# Mutational analysis of a nanobody designed against a DOMON-like domain

The target is a DOMON-like domain-containing protein from unclassified Gammaproteobacteria, and the sequence used may represent one domain of it.

Target sequence: MSLPAATTLLCSYSLHGEVGRVLLSGPGDGHRADGLWRHTCFEAFIAAPGVPGYFEFNFSPTLAWAAYQFTDYRDGMAPASLTRAPGLQVRRSSEQLELTATVHLGGLTGLSEAPALRLALAAAIEDDRGRLSYWALEHPPGRPDFHHPESFTMELRRT

Starting nanobody (VHH): QVQLQESGGGLVQAGGSLRLSCTTSGLTSYRSSVSWFRQAPGEEREFVGAIDVYFGTADYADSVKGRFTISRDNAKNTFYLQMNSLKTEDTAVYYCAAVDFGFGVFADEYDYWGQGTQVTVSS

The predicted pose of the binder on its target:
Amino acid sequence: MSLPAATTLLCSYSLHGEVGRVLLSGPGDGHRADGLWRHTCFEAFIAAPGVPGYFEFNFSPTLAWAAYQFTDYRDGMAPASLTRAPGLQVRRSSEQLELTATVHLGGLTGLSEAPALRLALAAAIEDDRGRLSYWALEHPPGRPDFHHPESFTMELRRT
Amino acid sequence: QVQLQESGGGLVQAGGSLRLSCTTSGLTSYRSSVSWFRQAPGEEREFVGAIDVYFGTADYADSVKGRFTISRDNAKNTFYLQMNSLKTEDTAVYYCAAVDFGFGVFADEYDYWGQGTQVTVSS
């Protein structure tokens, strides 16, 4: 399957189990904020094959978000210039927390016209004692390193 | 190699103020954090507060909120713990700690530690 000529990417995250032990704050107002990874935070890393650099998106259950551009592995970090803020929605039940993020690819240098994209999805989860744990969809063997190129294990292709 | 050095400890009367400093080198990540912990005799180390190095956003233990403030210098190499309205219960050895990638309120989340500086609050 190839990506259609769409300019958006939908990222969905689902936590299952005793989600009441996960610290959440109330709904946010969609503001951009830094340092979201200090608390529960869903993350997407997006790159294009053959283009140096990548983007990191952070999505909070409070609806705050951040976006950064890196020019190389863990290097050259700067706030990403977006033409449109990501859209966030959160749903919570007693046993499940769901966050969906709509990411607009237009204006993202190197991504908007790439024939394929590579993705890594991750989360930092803060429990009711304040302990953070880190979760990855997939990563290279060994310790998780979400910025490492081998951690970008999903590929979406365009026509 | 990450290195940390605290300074500024001493004796102060209850109600007084004191500022501790932690000089750092070798932190490289935009997700680096510096924290303060304290340990009174016979007790476990207690989280005081932490600051993310790059953005300067801080979190504090409930016991010190409103009295203690963490800040940093412009070069992000020196971190300060300003302690106001000190109580005798604040008497402890204060430790600066750091991690090159992470943030948290537990001592085992920090890889690098200073030697500690004594703060004594007299009544």

The target site combined helical Trp37 and Arg38, strand residues including Glu43, Glu56, Tyr68, Phe70, Arg131 and Leu132, and loop residues including Asp34, Arg74, Met77, Arg129 and Arg143. Both chains are numbered sequentially, without an antibody numbering scheme. All structures and binding effects described here, however plausible, were computed rather than measured. Each variant was made from the running best and compared with it.

## 1. F103W

F103W, in CDR3, made the nanobody more likely to bind, by the model. Phe103 had packed against target Arg38; the larger indole kept that contact and also reached Leu132, probably burying more nonpolar surface. The backbone of binder Phe101 gained a hydrogen bond to target Arg143, while binder Asp52 and Asp59 lost their salt bridges to Arg38. This variant became the running best.

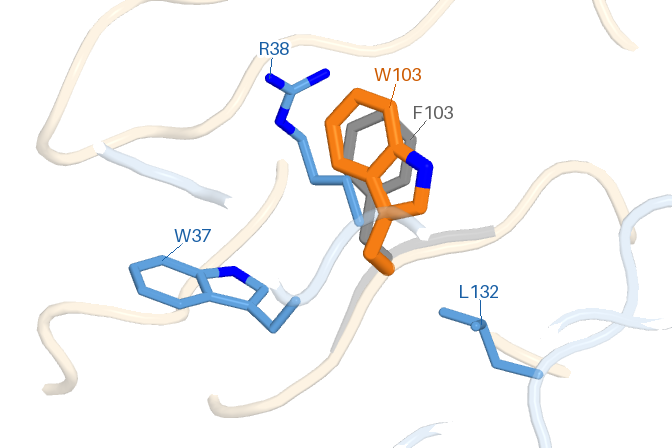
F103W beside target Trp37, Arg38 and Leu132, with the old side chain in gray, the new in orange and target residues in blue. Each close-up shows one of several predicted models, with close polar atoms joined by dashes; the text follows the consensus of the predictions, so the two can differ.

## 2. Y54E

With Y54E, in CDR2, the predicted likelihood of binding was essentially unchanged. Glutamate lay against target Met77 as tyrosine had, suggesting that this contact needed no ring. Binder Thr28 gained a hydrogen bond to target Arg74, while binder Tyr30 lost one to His147. The mutation was not kept.

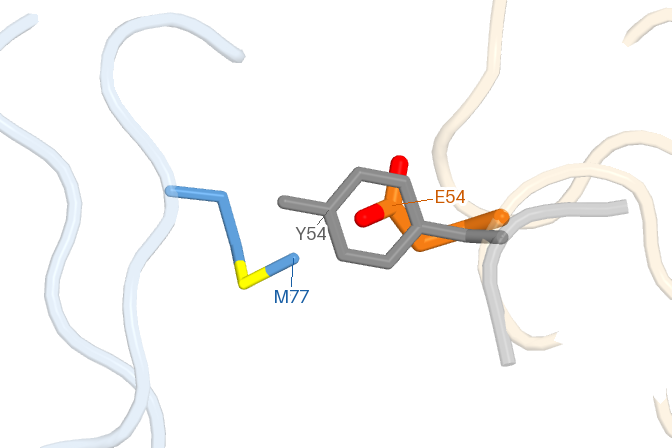
Y54E next to target Met77.

## 3. Y54G

Y54G left the design less likely to bind in the model. Glycine, lacking a side chain, gave up the packing on target Met77 and may also have loosened the loop. The salt bridge from binder Glu109 to target Arg131 disappeared too. Tyr54 stayed.

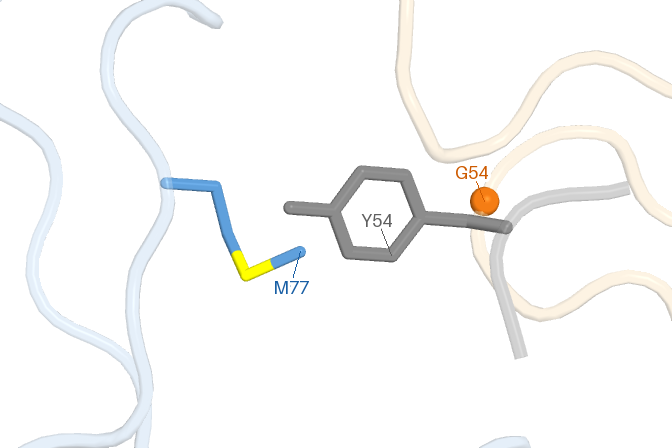
Y54G next to target Met77.

## 4. T57Y

The model rated T57Y, in CDR2, about as likely to bind as the running best. Threonine had packed on target Arg38, and tyrosine added Asp34. Hydrogen bonds elsewhere to target His147 and Arg143 were lost, possibly cancelling any benefit. Thr57 was retained.

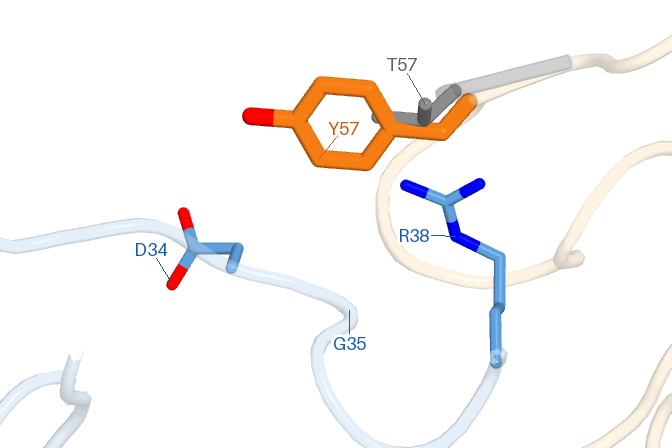
T57Y with target Asp34, Gly35 and Arg38.

## 5. T57Q + A107E

T57Q + A107E was more likely to bind, according to the model. Gln57 preserved the packing on target Arg38, and its amide hydrogen-bonded to both Arg38 and the Asp34 backbone. Position 107, in CDR3, had no steady target contact before or after. The contacts pointed to glutamine, but this pairing could not separate the effects. Both mutations were carried forward.

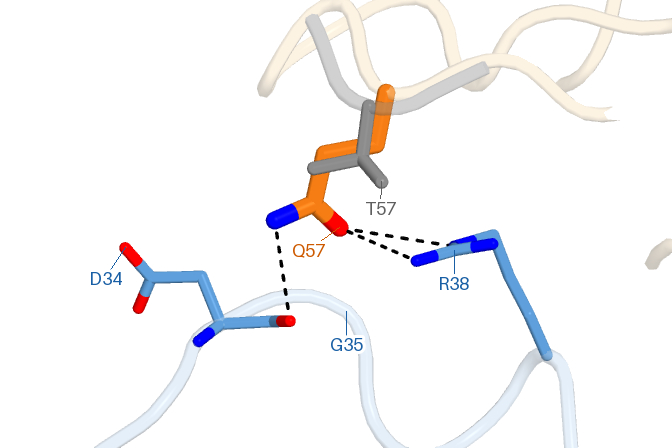
T57Q with target Asp34, Gly35 and Arg38.

## 6. G102F + D111W

The CDR3 pair G102F + D111W was predicted to be far less likely to bind. Gly102 had only grazed target Tyr134, and Asp111 had formed a salt bridge with Arg143. The variant could not be placed reliably, so its contacts were unknown. Crowding by the new rings or loss of the charge pair could have been responsible. It was discarded.

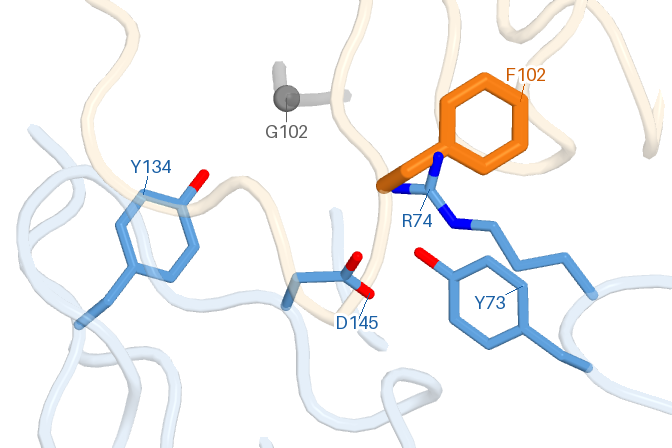
G102F, laid onto the earlier design's pose, with target Tyr73, Arg74, Tyr134 and Asp145.

## 7. Y54E

Y54E, now alongside Gln57 and Glu107, made binding more likely by the model. Glutamate again replaced tyrosine against target Met77. The changes lay elsewhere: binder Tyr30 traded packing on target Trp37 for Glu56 and Tyr68, and its backbone hydrogen-bonded to Arg74. A small shift in seating may have helped, although the contacts did not explain why the background mattered. Glu54 joined the running best.

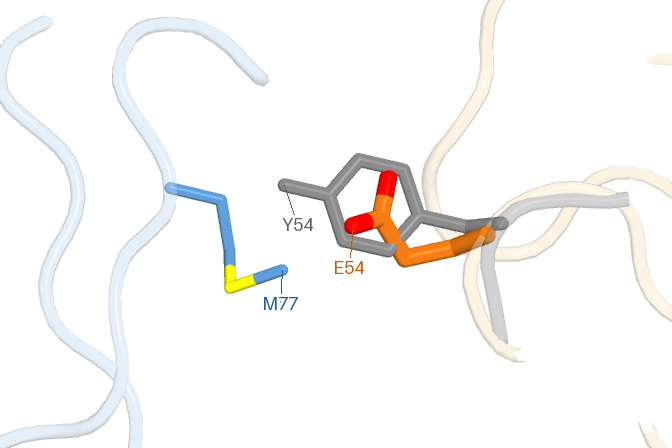
Y54E beside target Met77.

## 8. Y30E + F101Y

For Y30E + F101Y, the modelled likelihood of binding fell sharply. Tyr30, in CDR1, had hydrogen-bonded to target Glu56 and packed against it, Tyr68, Phe70, Met77 and His147. Glutamate still touched the last three but brought a negative charge close to Glu56, a probable source of repulsion. Position 101, in CDR3 and previously in only light contact, gained a backbone hydrogen bond to target Arg143. Neither mutation was kept.

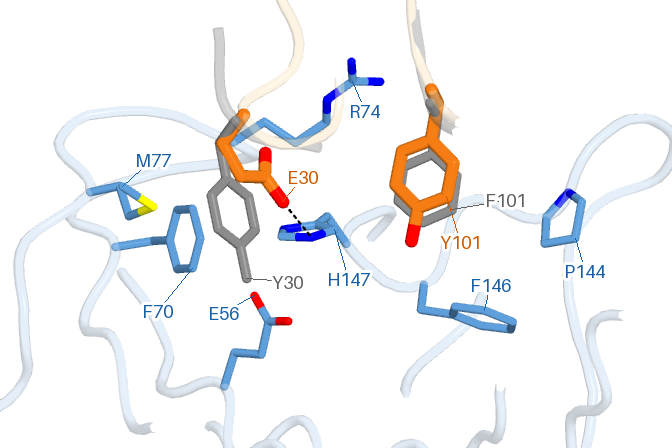
Y30E + F101Y among target Glu56, Phe70, Arg74, Met77 and His147.

## 9. Q57T

The reversion Q57T was less likely to bind, by the model. The shorter threonine still packed on target Arg38 but lost both hydrogen bonds and no longer reached Asp34. This single change supported a contribution from glutamine to the earlier gain with T57Q + A107E. Gln57 remained.

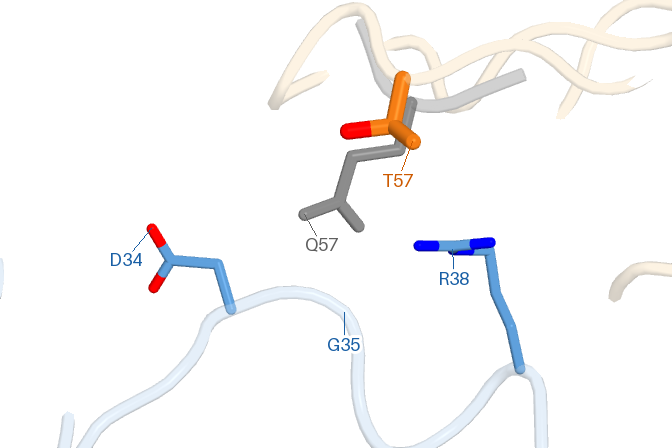
Q57T with target Asp34, Gly35 and Arg38.

## 10. S33G + D108Y

S33G + D108Y made the design much less likely to bind in the prediction. Ser33, in CDR1, had brushed target Trp37, while Asp108, in CDR3, had paired with Arg131. No dependable pose emerged for the variant. Removing that salt bridge or making CDR1 more flexible could each have mattered. The pair was dropped.

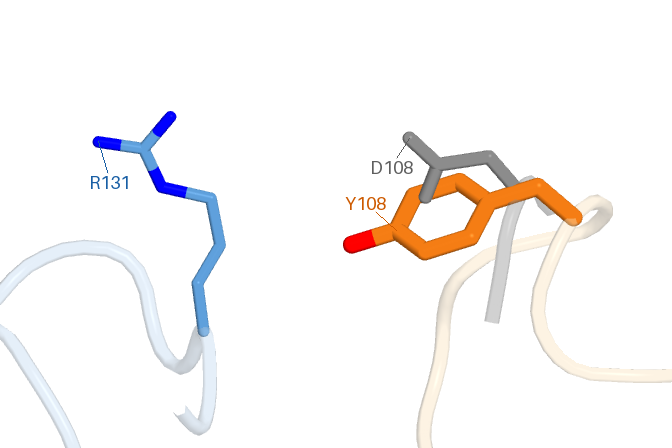
D108Y next to target Arg131.

## 11. Y30Q

By the model, Y30Q was far less likely to bind. Glutamine kept the packing on target Phe70 and Met77 and the backbone hydrogen bond to Arg74, but lost Glu56, Tyr68 and His147. Since a neutral replacement also fared badly, charge repulsion was unlikely to be the whole story at this position. The pocket appeared to favor tyrosine's broad ring and hydroxyl, and Tyr30 was retained.

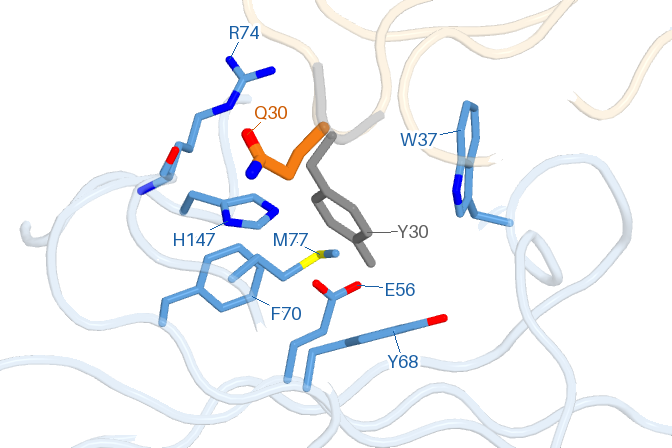
Y30Q among target Trp37, Glu56, Tyr68, Phe70, Arg74, Met77 and His147.

## 12. Q57L + E109Q

Q57L + E109Q left the computed likelihood of binding about the same. Leucine exchanged glutamine's hydrogen bonds for packing on target Asp34 while staying against Arg38. Gln109, in CDR3, lost the salt bridge to target Arg131. New contacts may have compensated, including a salt bridge from binder Asp59 to Arg38 and a hydrogen bond from the Trp103 backbone to target Tyr134. The running best was unchanged.

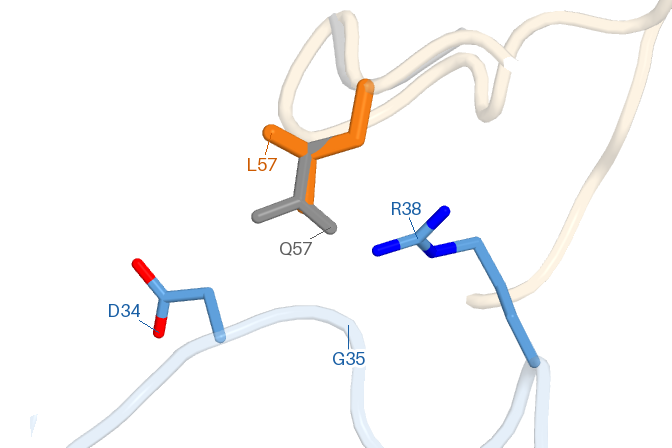
Q57L with target Asp34, Gly35 and Arg38.

## 13. F106M

The model judged F106M, in CDR3, less likely to bind. Phe106 had rested on target Arg129 and Arg131, whereas methionine held only Arg131. A flat aromatic face can stack against arginine, which may explain why a flexible chain served less well. The mutation was set aside.

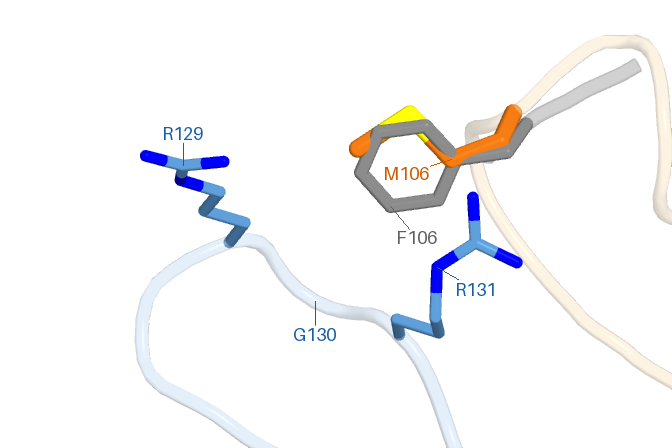
F106M with target Arg129, Gly130 and Arg131.

## 14. Q57T + W103F

Combining the reversions Q57T + W103F made binding far less likely, by the model. Thr57 lost both hydrogen bonds and scarcely met target Arg38. Phe103 kept tryptophan's packing on target Trp37 and Arg38 but fell short of Leu132. The drop exceeded that for Q57T alone, consistent with a separate contribution from Trp103. Neither reversion was adopted.

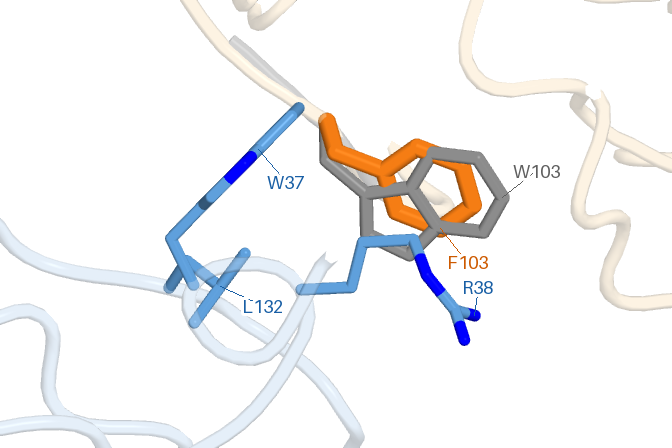
W103F with target Trp37, Arg38 and Leu132.

## 15. F106L

F106L came out less likely to bind in the model. Like methionine, leucine packed on target Arg131 but missed Arg129, and binder Tyr30 and Asp100 also lost their bonds to target Arg74. Hydrophobicity alone therefore seemed insufficient here, and Phe106 stayed.

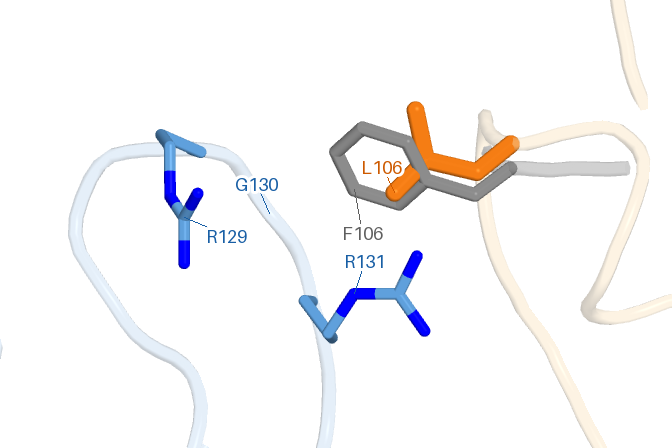
F106L with target Arg129, Gly130 and Arg131.

## 16. V105T + D111L

V105T + D111L, both in CDR3, made no clear difference to the predicted likelihood of binding. Val105 had lightly touched target Arg129 and Gly130, and Asp111 had paired with Arg143; neither replacement made steady contact. That salt bridge thus appeared dispensable, making its loss an unlikely sole cause of the G102F + D111W result. The variant was not carried forward.

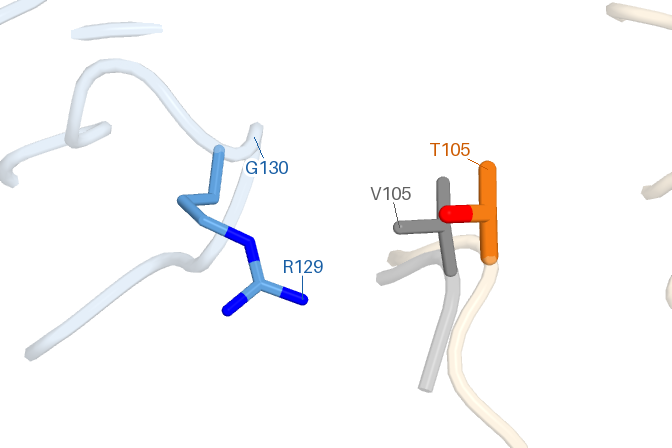
V105T with target Arg129 and Gly130.

## 17. F55L

With F55L, in CDR2, the nanobody was predicted to be less likely to bind. Phe55 had packed on target Asp34, Tyr68 and Met77; leucine kept Asp34 and met Trp37 but lost the other two. Binder Tyr30 and Gln57 also lost contacts, suggesting that the ring helped seat its neighbors. Phe55 was retained.

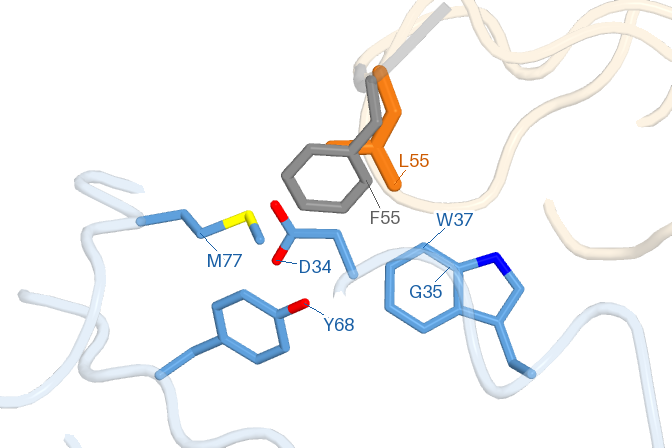
F55L among target Asp34, Gly35, Trp37, Tyr68 and Met77.

## Final design and target preferences

The overall best, from variant 7, carried Y54E + T57Q + F103W + A107E. By the model it was far more likely to bind than the starting nanobody, with moderate confidence in its interface.

Final sequence: QVQLQESGGGLVQAGGSLRLSCTTSGLTSYRSSVSWFRQAPGEEREFVGAIDVEFGQADYADSVKGRFTISRDNAKNTFYLQMNSLKTEDTAVYYCAAVDFGWGVFEDEYDYWGQGTQVTVSS

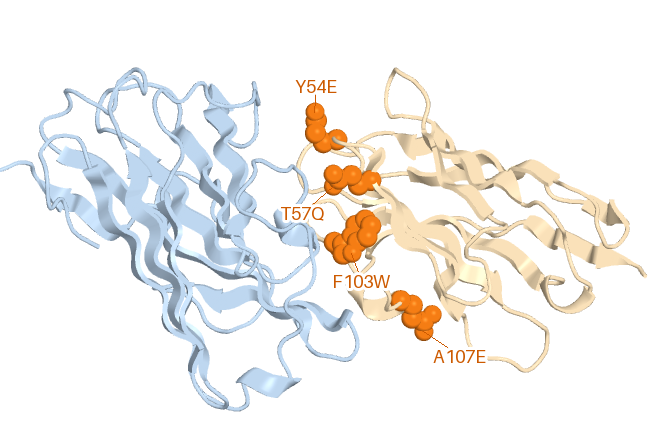
The final complex, with the target in pale blue, the binder in pale orange and side chains that differ from the start as orange spheres.

The predictions favored aromatic side chains at four binder positions: Tyr30 in the pocket formed by target Glu56, Tyr68, Phe70, Met77 and His147; Phe55 against Tyr68 and Met77; Trp103 spanning Trp37, Arg38 and Leu132; and Phe106 across Arg129 and Arg131. Position 57 favored glutamine reaching Asp34 and Arg38; leucine was tolerated alongside E109Q, while tyrosine was no better than threonine. Position 54 favored a side chain covering Met77, with glutamate ahead only in the later background.

Complementary charges surrounded these contacts. Binder Arg31 paired with target Glu43 and Glu56, and Asp100 with Arg74, though neither binder residue was mutated. Asp108 and Glu109 both met Arg131, but the salt bridges from Glu109 and Asp111 could each be lost in a double mutant without a net penalty. The predictions argued against replacing the four aromatics with smaller or nonaromatic residues, placing an acid near target Glu56, or using glycine at 54 or threonine at 57. They also disfavored bulky substitutions at 102 and 108, although these were tested only in pairs.